# What a DUF4160 domain wants from a small helical binder

The target is a DUF4160 domain-containing protein, possibly just one domain of a longer chain. The binder is a 79-residue minibinder built from helices.

Target sequence: MPKIFEYLGIVIFFYSNEHEPIHVHAKKGEFQSKAEFGIRNGEITEIKIKNISGASPLKGKELKNFEIFLEKYAEKIVEKWVNYFVYHKDVEFEKITKKLK

Starting binder sequence: EDPAERFFRFLLSFEDGSEDTFKSFIALLRKQAEKSGNQEIIDAAKELQSFVDSGKVNDEEKLIELFRKFVEAVQKDQS

The two are predicted to dock like this:
Amino acid sequence: MPKIFEYLGIVIFFYSNEHEPIHVHAKKGEFQSKAEFGIRNGEITEIKIKNISGASPLKGKELKNFEIFLEKYAEKIVEKWVNYFVYHKDVEFEKITKKLK
Amino acid sequence: EDPAERFFRFLLSFEDGSEDTFKSFIALLRKQAEKSGNQEIIDAAKELQSFVDSGKVNDEEKLIELFRKFVEAVQKDQS
Repeated sequence: MPKIFEYLGIVIFFYSNEHEPIHVHAKKGEFQSKAEFGIRNGEITEIKIKNISGASPLKGKELKNFEIFLEKYAEKIVEKWVNYFVYHKDVEFEKITKKLK
Repeated sequence: EDPAERFFRFLLSFEDGSEDTFKSFIALLRKQAEKSGNQEIIDAAKELQSFVDSGKVNDEEKLIELFRKFVEAVQKDQS
């Protein structure tokens, strides 16, 4: 599945599952979590971080970094998701080297 | 595979199946279409949103037709 971002060593990628809401997976080392996006009135209003069965979730600093990334990049993530799954466009991988505040 | 049919099957798979979730996603697509500045994409998104908001979403053939028109307009604009 395509990698779409990397932030502070956390790799964010799409997983090919046609029967789930808009979501991404995030991996650093052996740790992996997913984030699901809720849409209300055309806006991204909720981001839920969930565990993946059989994987150890992101924790501590890595979880906090992932949360900050999701908050800042939610719209770009959903845009890439629509491009990939709806428009059948290849999506660009972007490495974010600047620490987000 | 036809992107409109594939996406329509994806919409049918939403777990909560709520009309509000579907309308919210279509509203998101409309907002992205307006950012494009392409009037053909904008008009197609408006038509799709108007149809969904009218409550006629059980007319699956028309819904797929309108969604296909929208996706084709987006793909045509790509370079």

The site combines three surfaces. A target helix offers Trp81, Val82 and Val86, and ends near Tyr87, His88 and Lys89. Beside it, the stretch from Ile39 to Glu43 exposes backbone as well as side chains. A loop around Glu18 and His19 completes the site. It therefore presents greasy, aromatic and charged patches close together.

Every structure and ranking below is computed; no experiment has tested any of them. Each trial edits the parent, meaning the best design so far, and the starting design is the first parent.

## Leu28 to Lys, Gln75 to Met

What happens when Leu28, in the binder's second helix, becomes Lys, and Gln75, in its fourth, becomes Met? The pair ranks far worse, and the parent stays. In the parent, Leu28 sits against target Gly42, and the Gln75 side chain hydrogen-bonds to the backbone of target Tyr87. The model cannot place the edited binder reliably, so new contacts cannot be read. Met cannot replace Gln's hydrogen bond, which may contribute, but the edits are not separated.

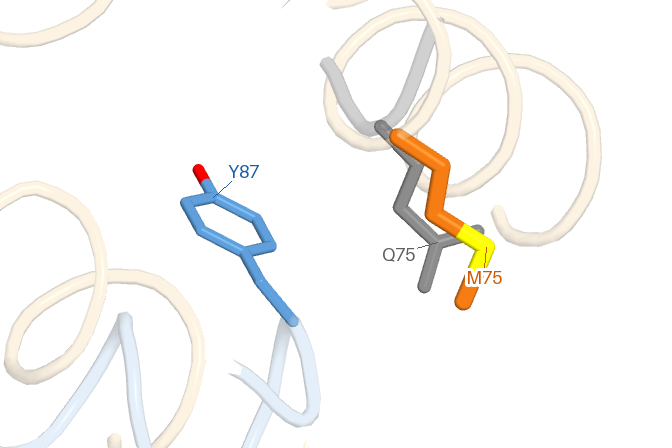
Gln75 to Met near target Tyr87, with the variant laid onto the earlier design's pose; old side chain gray, new one orange, target blue. Here and below, any dashes link polar atoms that lie close in one sampled model; a bond that most other predictions lack is treated as absent in the text.

## Ser13 to Thr

Does Ser13, in the first helix, gain from the extra methyl group of Thr? The edit makes almost no difference to the ranking, and Ser13 stays in the parent. Ser13 rests against target His19, whereas Thr13 hydrogen-bonds through its side chain to the backbone of target Glu18. Both residues carry a hydroxyl, which may be why the swap is so nearly neutral.

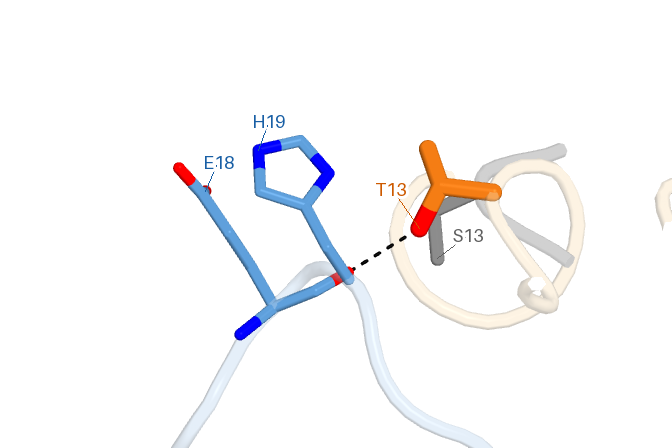
Ser13 to Thr, with target residues Glu18 and His19.

## Arg6 to Val

Can Arg6, in the first helix, give up its charge and become Val? The variant ranks level with the parent, which is kept. Arg6 hydrogen-bonds to target His88 and lies against it; Val6 has no lasting contact with the target. The modelled interaction seems not to depend on this polar contact.

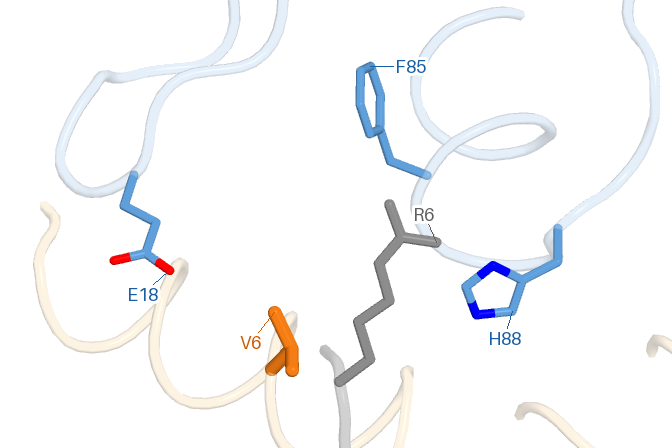
Arg6 to Val, with target residues Glu18, Phe85 and His88.

## Val74 to Ala

What if Val74, in the fourth helix, is trimmed to Ala? This single edit ranks far better and becomes the new parent. Both side chains lie against target Tyr87, but with Ala74 the binder's backbone also hydrogen-bonds to target Lys89. Elsewhere, Leu28 now reaches target Val78 and Leu29 reaches target Val86, while Phe25 loses Ile22 and Gln78 loses Lys89. The smaller side chain probably lets the binder settle closer here.

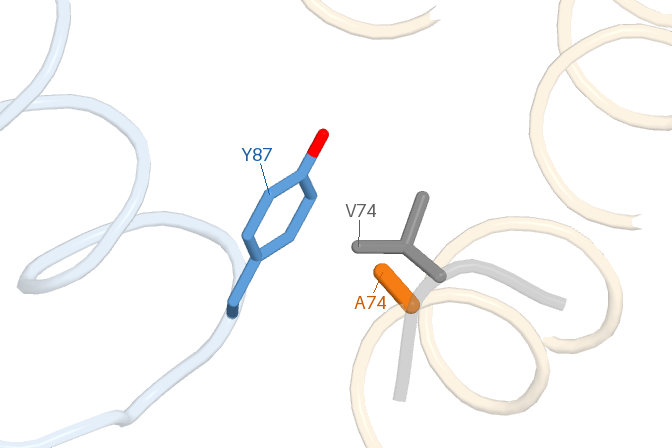
Val74 to Ala, beside target Tyr87.

## Leu28 to Val, Lys31 to Arg, Lys35 to Tyr

How does the second helix fare with Leu28 as Val, Lys31 as Arg and Lys35 as Tyr? The modelled interaction gets much weaker, and the parent is unchanged. Val28 keeps Ile39 and Gly42 on the target but loses Val78. Arg31 exchanges a salt bridge with target Glu43 for one with Glu75, the residue Lys35 had been pairing with. Tyr35 finds no stable partner, and nearby Ser24 loses hydrogen bonds to the target backbone. Tyr has no positive charge to offer Glu75, a likely part of the cost, though the edits cannot be told apart.

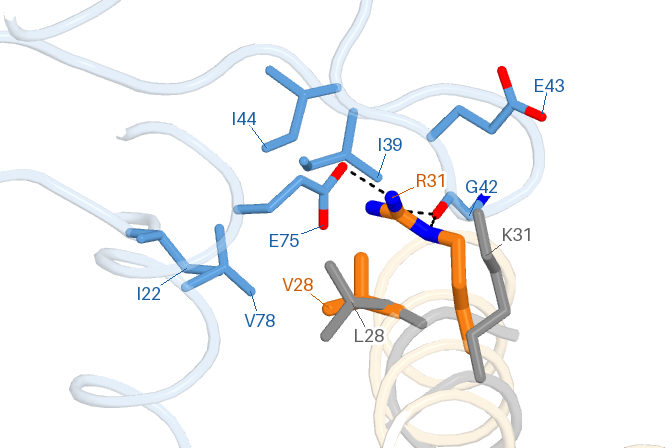
Leu28 to Val and Lys31 to Arg, with target residues Ile39, Gly42, Glu43, Glu75 and Val78 among those drawn.

## Phe10 to Leu, Lys31 to Ala

Can Phe10, in the first helix, shrink to Leu while Lys31, in the second, shrinks to Ala? The ranking hardly moves, and neither edit is carried forward. Leu10 still covers target Trp81, as Phe10 does. Ala31 loses the salt bridge with target Glu43 and keeps only a faint touch on Gly42. That salt bridge may be worth little here, unless Leu10 is quietly making up for its loss.

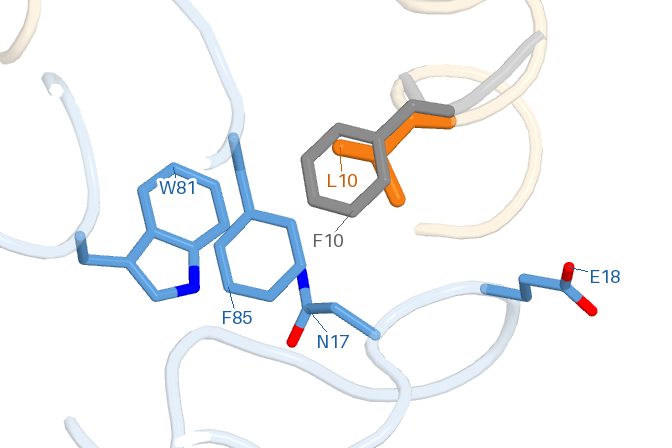
Phe10 to Leu, with target residues Asn17, Glu18, Trp81 and Phe85.

## Ile41 to Leu

Does it matter whether residue 41, in the third helix, is Ile or Leu? The Leu variant ranks worse, so Ile41 remains. Either side chain only grazes target Tyr87. Farther off, Lys31 no longer rests on target Glu43, and the backbone of Asp77 loses its hydrogen bond to target Lys89. The direct contacts don't explain the drop; Ile and Leu differ in shape rather than size, so the cause may lie in packing within the binder.

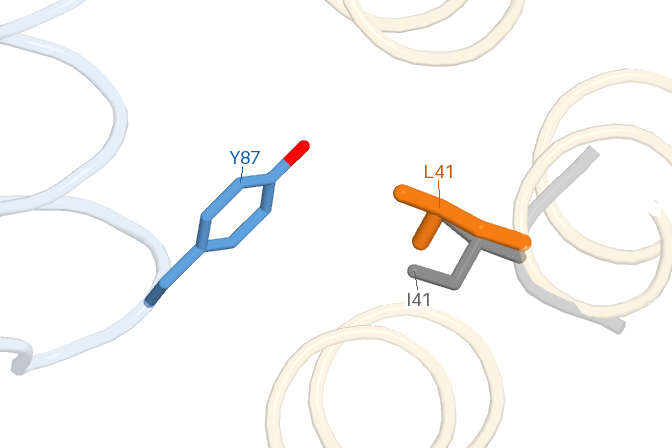
Ile41 to Leu, near target Tyr87.

## Phe14 to Ser

Is Phe14, in the loop after the first helix, needed, or will Ser do? The two rank about the same, and the parent keeps Phe14. Phe14 leans on target Pro21, while Ser14 makes no steady contact. Losing a large aromatic ring at no visible cost suggests that this contact adds little to predicted binding.

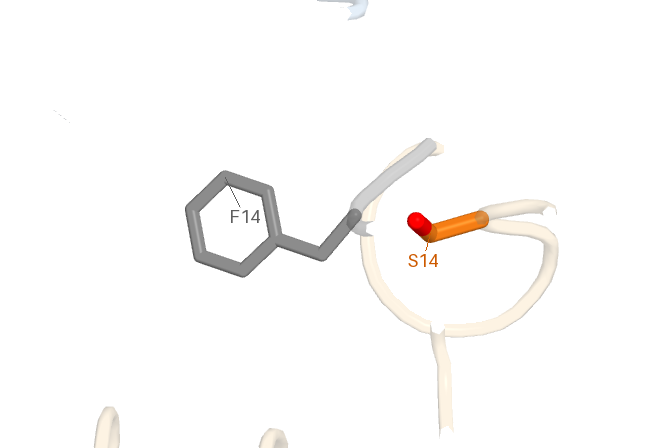
Phe14 to Ser, with the old binder laid onto the new pose; no target residue is close enough to be drawn.

## Arg6 to Tyr, Leu29 to Asp, Gln75 to Met

What becomes of the parent with Arg6 as Tyr, Leu29 in the second helix as Asp, and Gln75 as Met? The triple edit is expected to be a far weaker binder and is dropped. In the parent, Arg6 lies on target His88, Leu29 fits against Val82 and Val86, and Gln75 holds the Tyr87 backbone. The variant has no trustworthy placement, so none of these can be followed. A negative charge facing two valines is a plausible culprit, but not an isolated one.

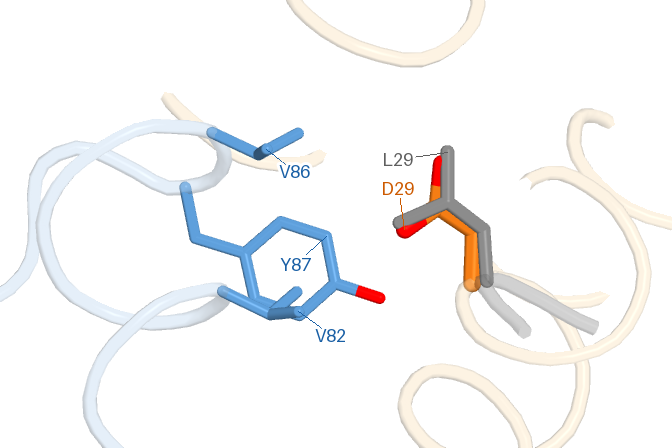
Leu29 to Asp, with target residues Val82, Val86 and Tyr87.

## Ser13 to Ala, Phe14 to Leu, Leu29 to Val

Would gentler changes be accepted, with Ser13 as Ala, Phe14 as Leu and Leu29 as Val? This set, too, ranks far worse, leaving the parent in place. Ala13 loses the side-chain hydrogen bond to the target's Glu18 backbone, Leu14 has only a light touch on Glu20 and Pro21, and Val29 loses Val82 and just reaches Val86. Gln75 also lets go of the Tyr87 backbone, although Phe25 gains Ile22 and Phe70 gains Val86. Val is shorter than Leu, which may explain the poorer reach at position 29.

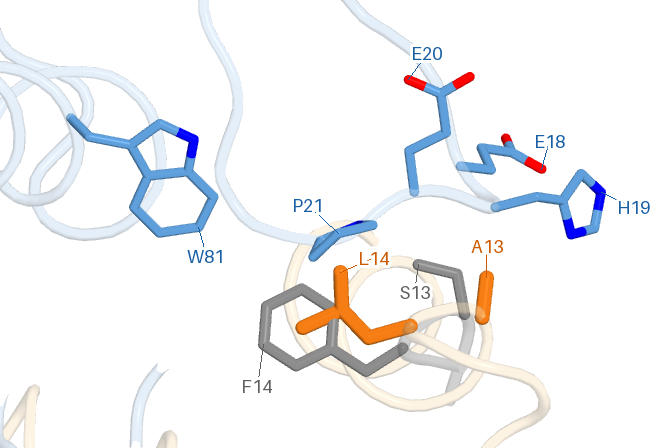
Phe14 to Leu and Ser13 to Ala, with target residues Glu18, His19, Glu20, Pro21 and Trp81.

## Leu29 to Glu, Lys31 to Phe, Ala74 to Arg

What if Leu29 becomes Glu, Lys31 becomes Phe and Ala74 becomes Arg? Predicted binding weakens greatly, and the parent stands. The parent has Leu29 on target Val82 and Val86, Lys31 paired with Glu43, and Ala74 on Tyr87 with its backbone bonded to Lys89. No dependable arrangement emerges for the variant. Glu, like Asp, would bring charge to the valines, though the other edits may share the blame.

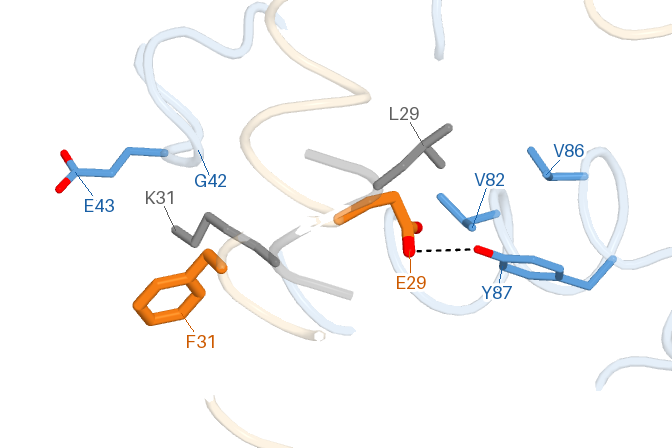
Lys31 to Phe and Leu29 to Glu, with target residues Gly42, Glu43, Val82, Val86 and Tyr87.

## Phe7 to Trp, Phe10 to Leu

Can the first helix trade aromatic bulk, with Phe7 enlarged to Trp and Phe10 reduced to Leu? The result is a near tie, and both Phe residues stay. Trp7 covers target Trp81 and Phe85 as well as the Val86 that Phe7 already meets. Leu10 moves from Trp81 to Glu18. Gains from the larger ring may be offset at position 10; more contact does not bring a better rank here.

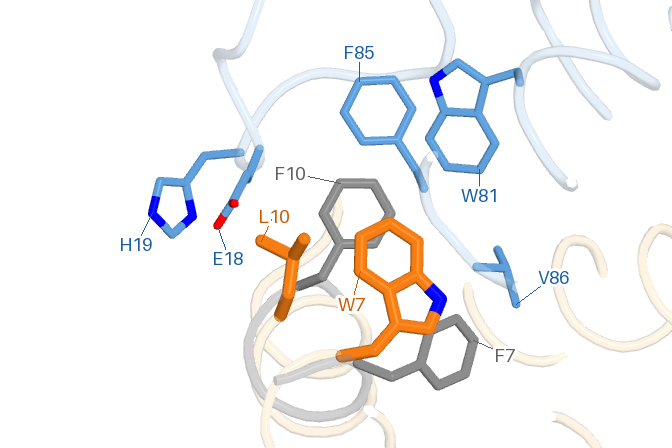
Phe7 to Trp and Phe10 to Leu, with target residues Glu18, His19, Trp81, Phe85 and Val86.

## Ser24 to Asp, Phe70 to Leu

How does the parent respond when Ser24, in the second helix, becomes Asp and Phe70, in the fourth, becomes Leu? The pair ranks better, and both edits enter the new parent. The Ser24 side chain hydrogen-bonds to target backbone from Ile39 to Gly42; Asp24 keeps only the bond to Asn41. Its own backbone stays bonded to that of Gly42, and Ala27 now meets Asn41. Leu70 still covers target Tyr87. Asp's negative charge may suit neighboring Arg40, but the gain cannot be assigned to either edit.

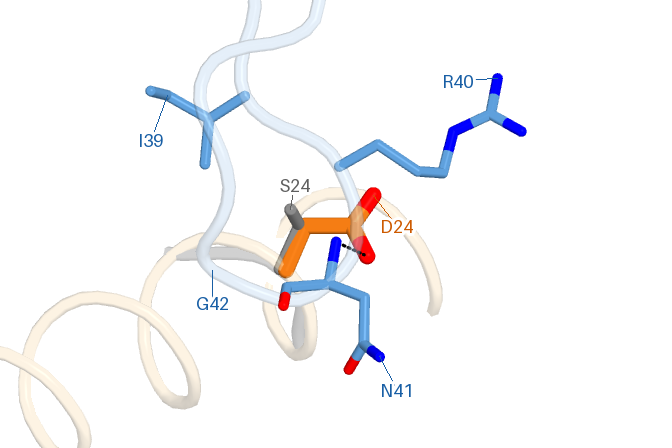
Ser24 to Asp, with target residues Ile39, Arg40, Asn41 and Gly42.

## Ala4 to His, Leu29 to Ile, Leu70 to Phe

What follows from Ala4, in the first helix, becoming His, Leu29 becoming Ile and Leu70 returning to Phe? The trio ranks far worse, and the parent holds. Residue 4 has no steady target contact either way, and residue 70 covers Tyr87 in both forms. Ile29 keeps target Val86 but loses Val82, while Lys31 gains a salt bridge with Glu75. These modest shifts do not account for so large a fall.

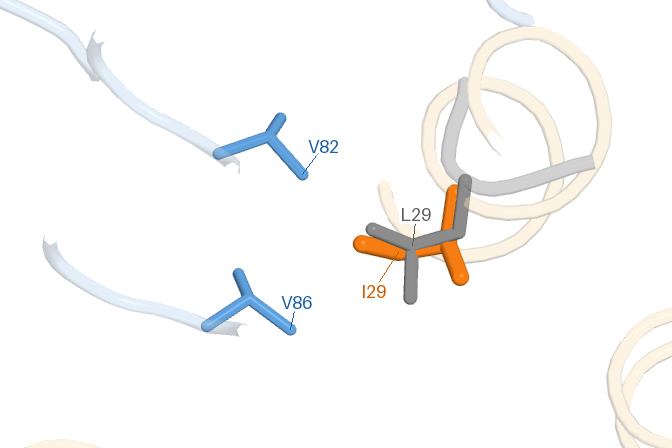
Leu29 to Ile, with target residues Val82 and Val86.

## Ala27 to Asn, Leu29 to Ser, Ser79 to Glu

Can polar residues serve at Ala27 and Leu29 in the second helix, as Asn and Ser, with Ser79 at the chain's end as Glu? The variant ranks far worse, and the parent is retained. Ala27 had rested on target Asn41 and Leu29 on Val82 and Val86, while Ser79 had touched nothing steadily. The edited binder has no reliable pose. Small, polar Ser is a poor cover for valines, which may matter most, though this trial cannot prove it.

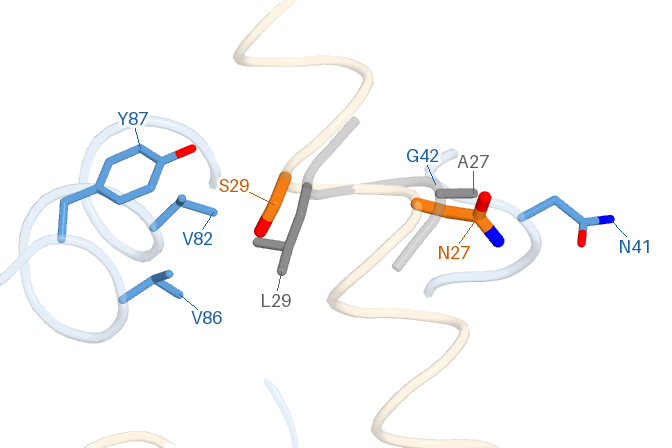
Leu29 to Ser and Ala27 to Asn, with target residues Asn41, Gly42, Val82, Val86 and Tyr87.

## Phe10 to Arg, Ser13 to Asn, Gln32 to Leu

What if Phe10 becomes Arg, Ser13 becomes Asn, and Gln32, in the second helix, becomes Leu? The modelled interaction gets stronger, and all three edits join the parent. Phe10 had only brushed target His19 and Glu20; Arg10 hydrogen-bonds to His19 and lies along it. Residue 13 has no steady contact before or after, and Leu32 covers Glu79 and Val82 as Gln32 did. Elsewhere, Asp2 reaches His88, Ala4 reaches Val86 and Lys35 pairs with Glu79, though Leu29 loses Val86. Arg's ability to hydrogen-bond, which Phe's side chain lacks, may help, but the edits remain unseparated.

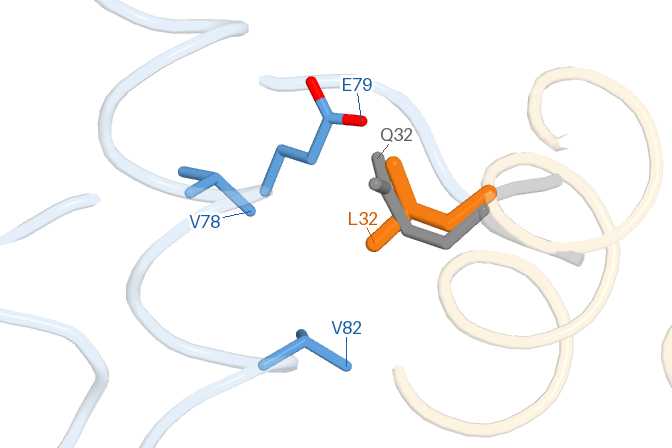
Gln32 to Leu, with target residues Val78, Glu79 and Val82.

## The best design

That last parent is the overall best, and it ranks far better than the starting design. It carries Phe10 to Arg, Ser13 to Asn, Ser24 to Asp, Gln32 to Leu, Phe70 to Leu and Val74 to Ala.

Final binder sequence: EDPAERFFRRLLNFEDGSEDTFKDFIALLRKLAEKSGNQEIIDAAKELQSFVDSGKVNDEEKLIELFRKLVEAAQKDQS

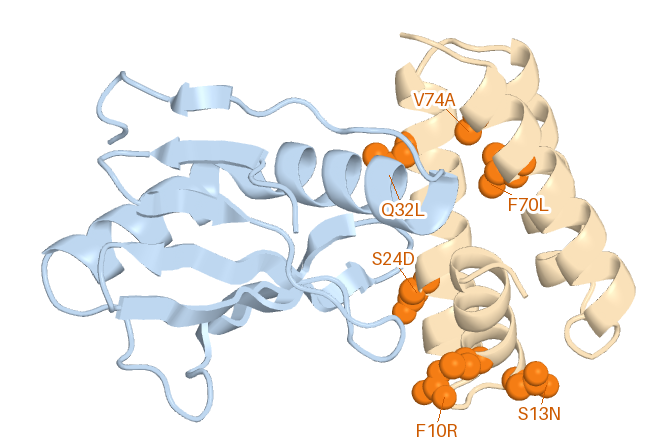
The whole final complex, target pale blue and binder pale orange, with the side chains that differ from the start as orange spheres.

## What this target wants from a binder

The predictions favor a second helix with a greasy face. Leu29 belongs against target Val82: every trial that replaces it, whether with Asp, Glu, Ser, Val or Ile, falls far behind, though always alongside other edits. Leu28 also looks worth keeping, with the same caution, and Leu32 fits the winning combination. Around this face, Asp24 suits the stretch near Arg40 and Asn41, and Lys35 can pair with target glutamates.

On the fourth helix, the clearest lesson is a small residue at 74, since Val74 to Ala is tested alone and gains greatly. Leu70 beside Tyr87 and Gln75 on its backbone are favored too, less certainly. On the first helix, Arg10 is a promising partner for His19.

Some contacts appear expendable: Arg6 to Val and Phe14 to Ser each cost nothing visible alone, and Lys31 to Ala is tolerated beside Phe10 to Leu. What to avoid, on these predictions, is charge or small polar groups facing the valines, bulk at position 74, and the assumption that more contact means stronger binding.